The target was large ribosomal subunit protein mL53 from Chytriomycetaceae.

Target sequence: MAPAFLAFVDKLAINFAPIAKSSRSARTFLFQITADGHKDLNPKLALAVNQNDSIRKPSIEVTYRDKKHLVIESGSLKVADIMRDIQKHAKKLQLEEDTKNSS

Starting nanobody, numbered sequentially along the chain: QVQLVESGGGLVQAGGSLRLSCAASGSLSRFDSMGWYRQAPGKERELVAAIIIMVDKPYYADSVKGRFTISRDNAKNTVYLQMNSLKPEDTAVYYCAAYDYETDTLYWGQGTQVTVSS

Co-folded model of the target and the binder:
Amino acid sequence: MAPAFLAFVDKLAINFAPIAKSSRSARTFLFQITADGHKDLNPKLALAVNQNDSIRKPSIEVTYRDKKHLVIESGSLKVADIMRDIQKHAKKLQLEEDTKNSS
Amino acid sequence: QVQLVESGGGLVQAGGSLRLSCAASGSLSRFDSMGWYRQAPGKERELVAAIIIMVDKPYYADSVKGRFTISRDNAKNTVYLQMNSLKPEDTAVYYCAAYDYETDTLYWGQGTQVTVSS
Repeated sequence: MAPAFLAFVDKLAINFAPIAKSSRSARTFLFQITADGHKDLNPKLALAVNQNDSIRKPSIEVTYRDKKHLVIESGSLKVADIMRDIQKHAKKLQLEEDTKNSS
Repeated sequence: QVQLVESGGGLVQAGGSLRLSCAASGSLSRFDSMGWYRQAPGKERELVAAIIIMVDKPYYADSVKGRFTISRDNAKNTVYLQMNSLKPEDTAVYYCAAYDYETDTLYWGQGTQVTVSS
């Protein structure tokens, strides 16, 4: 299942080396965010997959729907850490939406 | 351990085609990514093409885009590099490489020579 935070993300850029050990979590992250249901969560998500063998510091760049920017240096992080960092602001946006929609 | 065996190299005239094969000793699903490096005499080894196995996402160096295609056959545990419109500059030893998810280690094949004559 694709992560629910995608509903609050306008742009997602994943920058990594294709085979390098330091890019392992970025490659796994790409797999998880393109899982079934990602189009249903956000059909207008702008996903950029930027592969370059010279990348020494892989990164994930997030632009939320409220235009907040987050850059995660992923080379020493596990996928769970990456997900948690992205989810922090997405949870704030979810709460704001729920508050506005509460009856 | 992981064994990678390349085949398909040889001598070909410029403008010609070759298909390289890299047979793995086990299932491709154990690898995060696989790819092809090349090394010409007097030059550093460079990544030519790669594929992230679980996502089926290819990568190509700028020098080979539009001419080379990476693909795989899971039933044969084999990754291929189709090389079209070959140039003398493509002359090199081509190495298969695979990143093993379980051992967190990059494995290399022995290499296969590709020679492109003008």

All structures and effects on binding described here came from computation rather than experiment.

The first candidate carried Y59→L in the nanobody's CDR2, where the tyrosine had packed against target P18 and Q51. Predicted binding was much weaker, and the starting design remained the incumbent. The complex could not be modelled reliably. Leucine may have lacked the reach and flat surface that let an aromatic ring lie against proline.

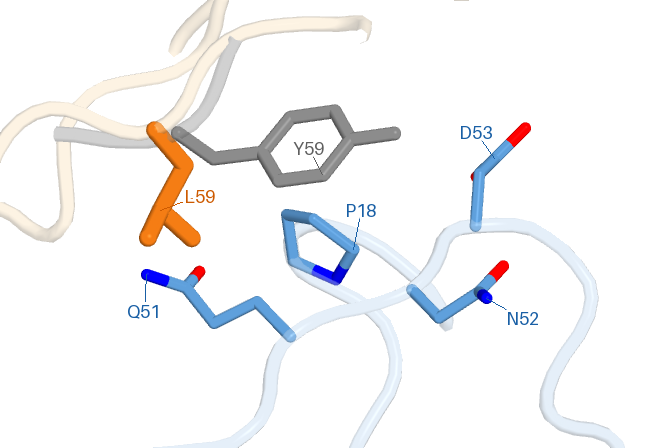
Y59→L overlaid on the incumbent's pose near target P18 and Q51, with the old side chain gray, the new one orange and target residues blue. Only one of the repeated predictions is pictured each time, with dashes for its possible hydrogen bonds; the discussion ignores those that don't recur across predictions.

In D32→S/Y101→I/D104→E, three charged target residues were involved. Binder D32 had formed a salt bridge with R27, Y101 had packed and hydrogen-bonded against R24, and D104 had paired with K21 and R24. The combination was computed to be highly unfavorable and was discarded. No dependable pose emerged. Losing the charge at 32 might have mattered, but the effects could not be separated.

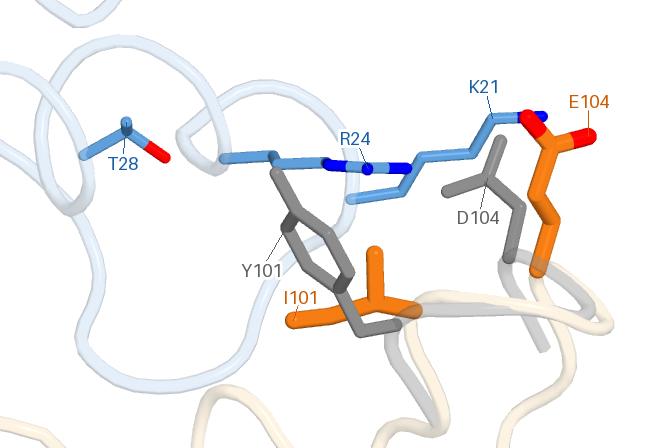
Y101→I/D104→E overlaid on the incumbent's pose near target K21, R24 and T28.

The candidate M54→L/Y59→E/Y99→E replaced a methionine lying on target F31, the tyrosine on P18 and Q51, and a CDR3 tyrosine against K21 and R24. Predicted affinity was far lower, so the incumbent stayed. The binder's placement was uncertain. Although glutamate might seem suited to basic neighbors, exchanging two rings for charges probably sacrificed considerable packing.

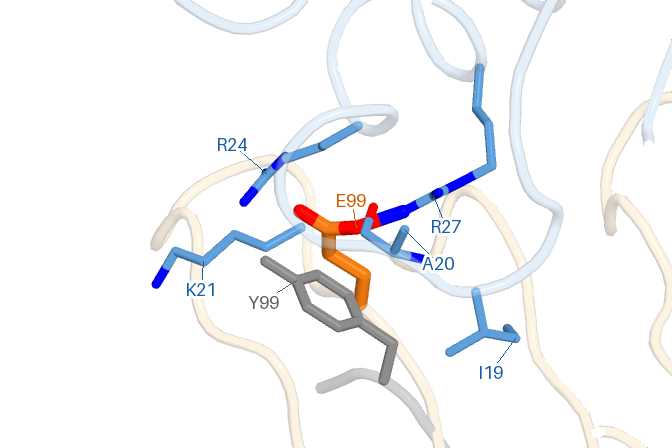
Y99→E near target I19, K21 and R24.

Next came I52→K/Y101→L. The CDR2 isoleucine had rested against target F16 and R27, and the tyrosine against R24. The pair was expected to hurt badly and was rejected. With no trustworthy pose, one could only infer that lysine brought an unwelcome positive charge beside a phenyl ring and an arginine.

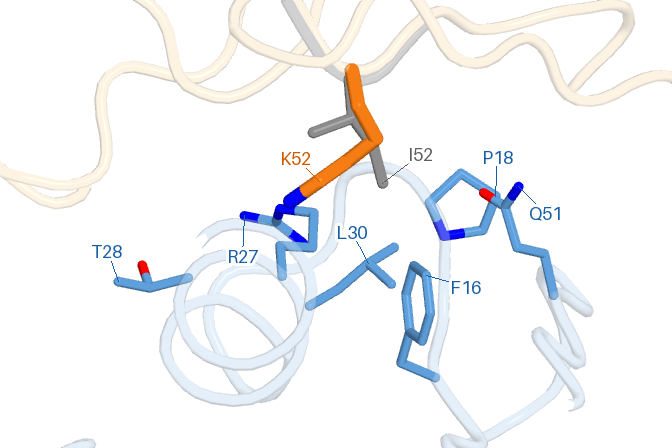
I52→K overlaid on the incumbent's pose near target F16 and R27.

G35→I/I52→D changed the same isoleucine along with a CDR1 glycine that grazed target I19. Predicted binding was again much weaker, and neither mutation was kept. The model settled on no convincing arrangement. Burying aspartate beside F16 could have been costly despite the nearby R27, and added bulk at 35 could have caused crowding.

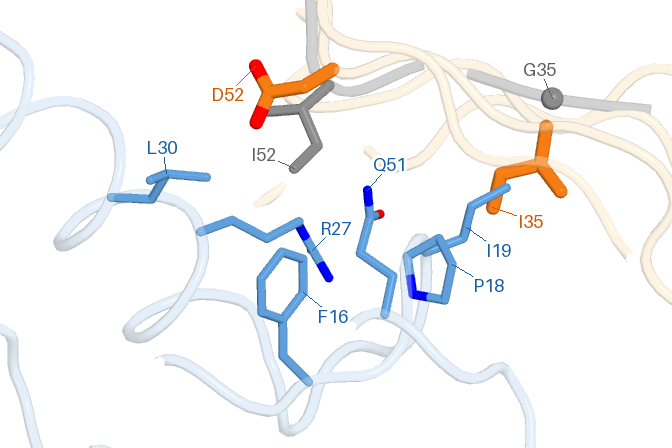
G35→I/I52→D overlaid on the incumbent's pose near target F16, I19 and R27.

I52→F alone placed an aromatic residue at the contact with target F16 and R27. It was expected to reduce affinity sharply and was dropped. Here too the pose was unreliable. Hydrophobicity was apparently insufficient, perhaps because the rigid ring was too large for the space.

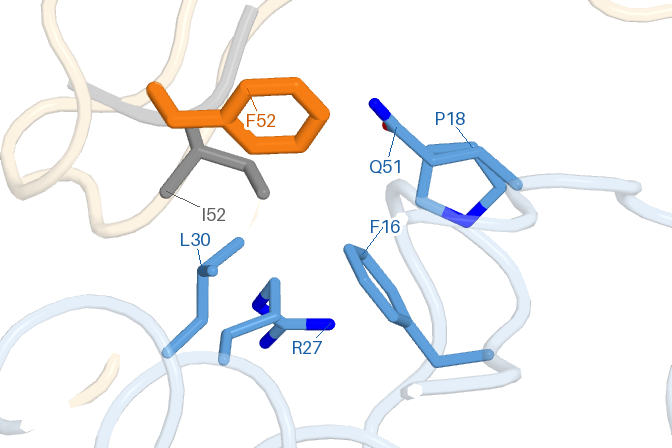
I52→F near target F16, P18 and R27.

M34→V shortened a CDR1 residue that had only marginal contact with target I19. Predicted affinity was essentially unchanged, and methionine was retained. Valine made equally little contact, consistent with a side chain that usually points into the nanobody's core.

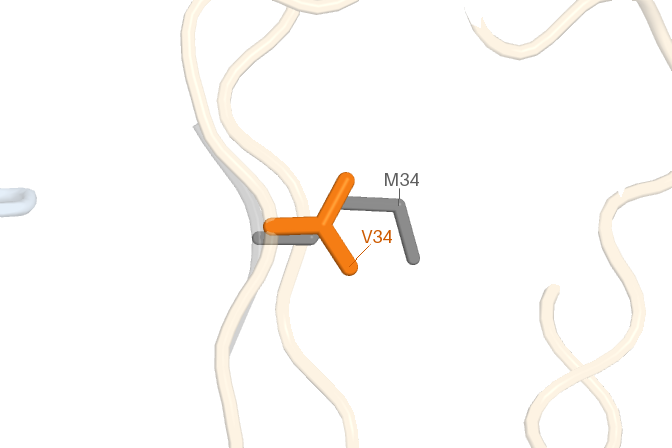
M34→V, with no target residue near enough to show.

I52→L moved the branch point of the side chain facing target F16 and R27. Predicted binding was stronger, and this candidate became the incumbent. Leucine kept both partners, while binder Y101 lost its backbone hydrogen bond to R24. The contacts did not explain the gain, although leucine's shape may have fitted better at the same volume.

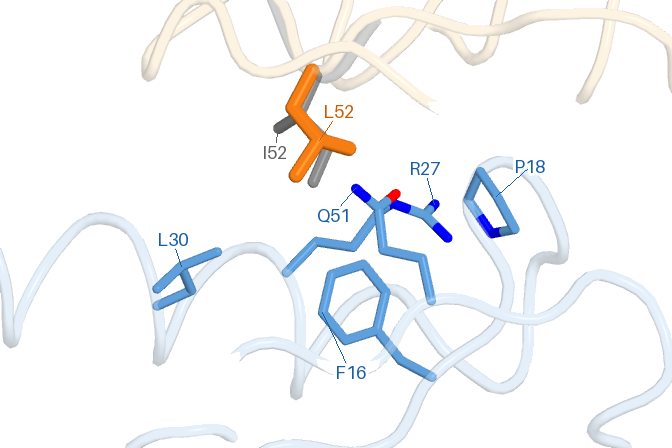
I52→L near target F16, P18 and R27.

On that background, M54→R/K57→M/D104→N altered the methionine on target F31, a lysine on V49 and the aspartate then paired with R24. The set was computed to be favorable, and all three mutations were carried forward. Binder R54 still packed on F31 and now also packed and hydrogen-bonded against T28. M57 touched L30 as well as V49, N104 hydrogen-bonded to R24, and L52 reached P18. An uncharged chain plausibly suited the nonpolar L30 and V49 better than lysine, but no mutation could be credited individually.

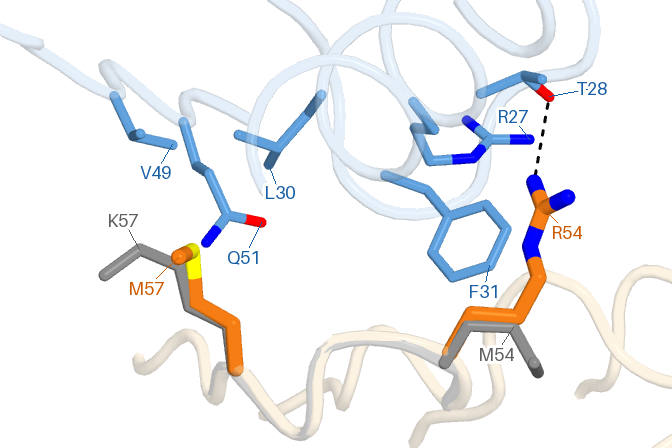
M54→R/K57→M near target T28, L30, F31 and V49.

D32→E/N104→D lengthened the acid paired with target R27 and restored a charge where asparagine had hydrogen-bonded to R24. Predicted affinity was lower, and the incumbent stood. Binder E32 kept the salt bridge and hydrogen-bonded to T28, while D104 bridged to K21 and R24. However, packing of 32 on R27 and of L52 on P18 disappeared, as did the bond from R54 to T28. The extra ion pairs apparently did not repay these losses.

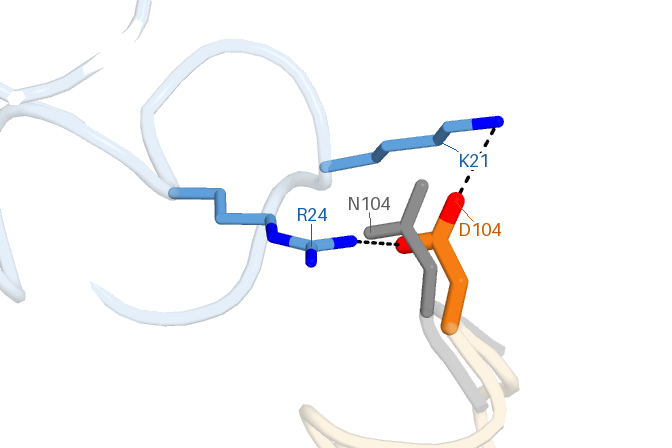
N104→D near target K21 and R24.

S33→Y enlarged a CDR1 serine that had hydrogen-bonded to the backbone of target P18. This mutation was expected to hurt severely and was not adopted. Tyrosine bonded to the I19 backbone instead and packed against I19 and R27, but binder L52 lost P18 and Y99 lost K21. The ring probably disturbed a close fit that serine had allowed.

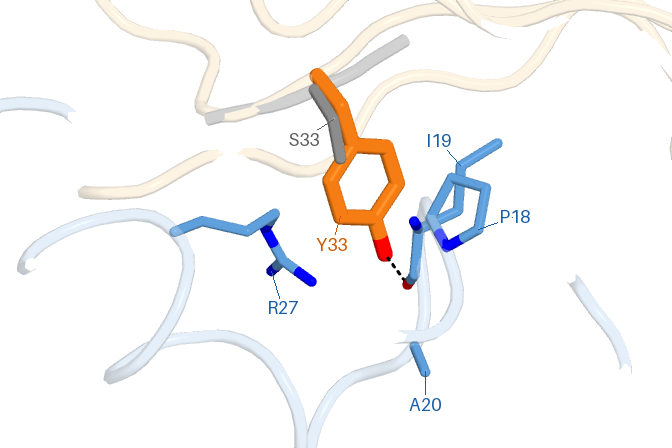
S33→Y near target P18, I19 and R27.

Y99→I/Y101→R replaced two CDR3 tyrosines, the first lying against target K21 and R24 and the second with its backbone modelled once more as bonding to R24. The pair was expected to enhance affinity and gave a new incumbent. Binder I99 packed on I19 and K21, and R101 kept the backbone bond. The E102 backbone also bonded to R24, N104 switched its hydrogen bond to the K21 backbone, and A50 gained P18. Meanwhile, L52 lost P18 and P58 lost a backbone bond to Q51. Together the mutations may have let CDR3 settle more closely against the target.

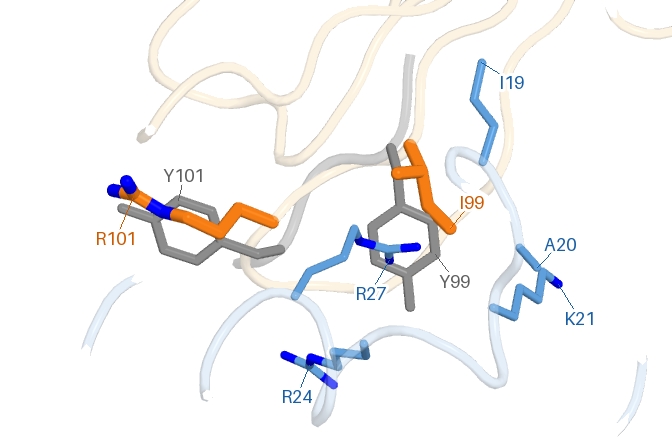
Y99→I/Y101→R near target I19, K21 and R24.

T103→S removed a methyl group from a CDR3 residue that only brushed target R24. The change was computed to be about neutral, so threonine stayed. Serine was just as peripheral, suggesting that the methyl contributed little.

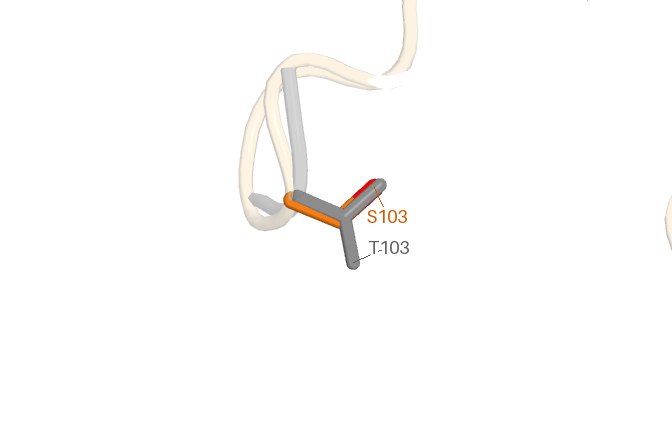
T103→S, with no target residue within drawing range.

L52→M/I99→Y changed the leucine on target F16 and R27 and the isoleucine on I19 and K21. Predicted binding was weaker, and both mutations were set aside. Binder M52 and V55 gained L30, and S33 gained I19 and R27. However, Y99 traded I19 for R24, A50 lost P18, and the backbones of R101 and E102 both released R24. Those bonds may have been worth more than the new contacts.

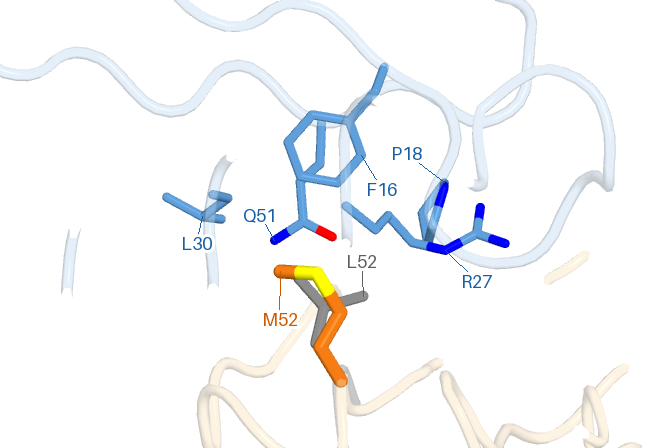
L52→M near target F16, R27 and L30.

D32→N/Y59→N put amides in place of the acid paired with target R27 and the ring on P18 and Q51. Predicted affinity fell steeply, leaving the incumbent in place. No credible pose was found, as with every other replacement of Y59, though losing the salt bridge could also have contributed.

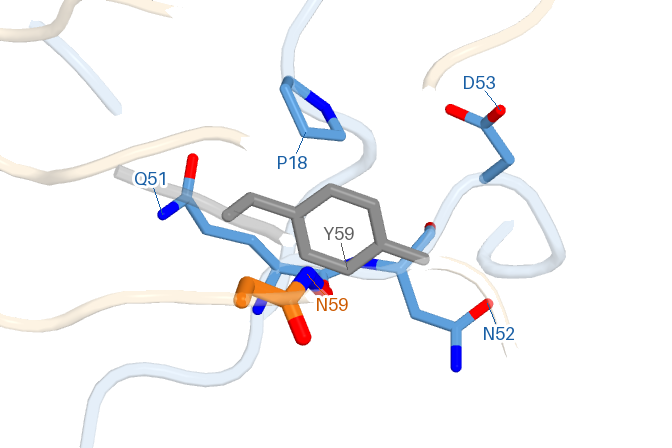
Y59→N near target P18 and Q51.

M57→L/N104→D altered the methionine spanning target L30 and V49 and the asparagine that packed on K21 and R24 and bonded to the K21 backbone. The combination was computed to be unfavorable and was not kept. Binder L57 reached only V49, while D104 exchanged the backbone bond for a salt bridge with R24. P58 regained Q51 and I99 touched A20. Leucine's shorter reach, or aspartate's inability to donate a side-chain hydrogen bond, might have outweighed these gains.

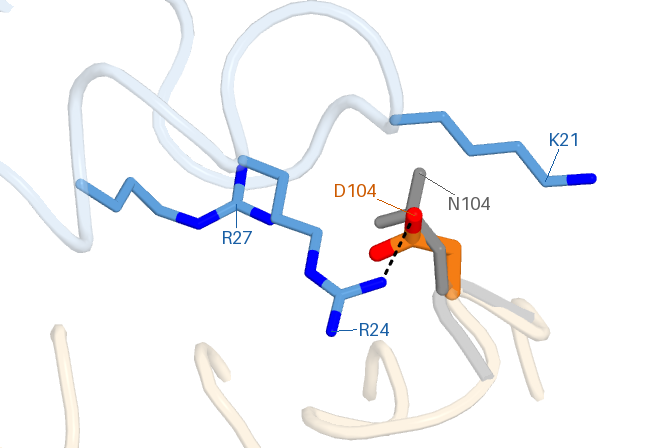
N104→D near target K21, R24 and R27.

G35→F/M57→Y/P58→Q replaced the glycine near target I19, the methionine on L30 and V49, and a proline at the edge of Q51. Predicted binding was far weaker, and the incumbent held. The pose shifted, with binder F35 on P18 and I19, Y57 on V49 alone, and Q58 without a stable partner. Y37 engaged D53 and L52 reached L30, but S33 lost its bond to P18, and packing of D32 on R27 and L47 on D53 vanished. The added bulk probably displaced the nanobody.

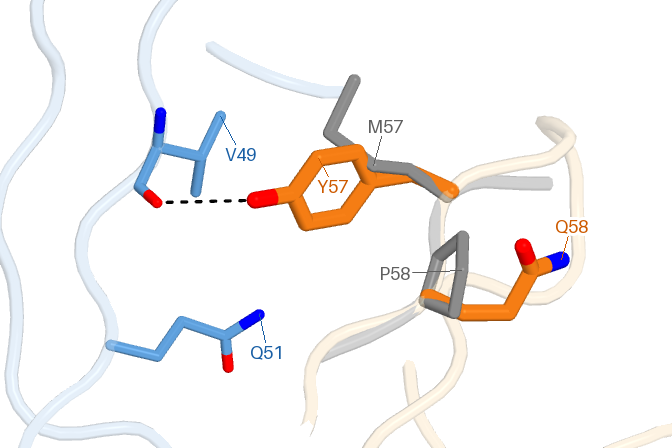
M57→Y/P58→Q near target V49 and Q51, with the incumbent overlaid on the new pose.

The best design combined I52→L, M54→R, K57→M, Y99→I, Y101→R and D104→N. Its interface was modelled with confidence, and its predicted binding was much stronger than that of the starting nanobody.

Final sequence: QVQLVESGGGLVQAGGSLRLSCAASGSLSRFDSMGWYRQAPGKERELVAAILIRVDMPYYADSVKGRFTISRDNAKNTVYLQMNSLKPEDTAVYYCAAIDRETNTLYWGQGTQVTVSS

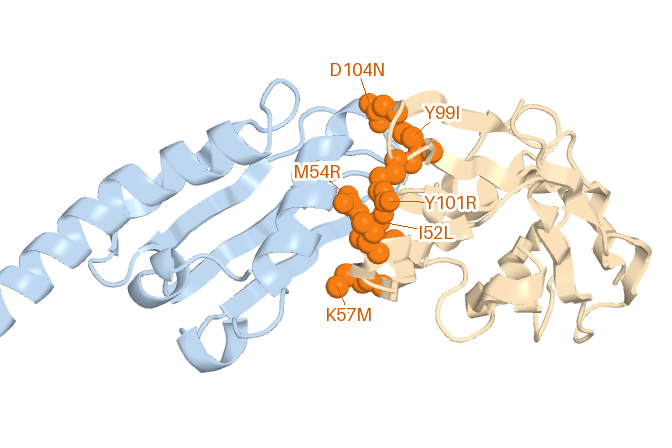
The final complex, with the target pale blue, the binder pale orange and the side chains changed from the start as orange spheres.

The predictions favored close packing on the target's nonpolar residues. The clearest preferences were binder leucine at 52 against F16 and R27, tyrosine at 59 against P18 and Q51, and a small serine at 33 bonding to the P18 backbone. Binder L47, A50 and V55 supplied further packing on P18, I19 and F31.

Other preferences rested on combined mutations: aspartate at 32 for target R27, arginine at 54 for T28 and F31, flexible methionine at 57 for L30 and V49, and isoleucine at 99 for I19 and K21. Around target K21 and R24, the favored arrangement used neutral asparagine at 104 and backbone hydrogen bonds from R101 and E102.

The predictions argued against aromatic or charged residues at 52, bulk at 33 or 35, and removal of the ring at 59, although the charges at 52 and bulk at 35 were tried only alongside other mutations. Candidates that added salt bridges to this basic surface while giving up packing and hydrogen bonds were also computed to be unfavorable.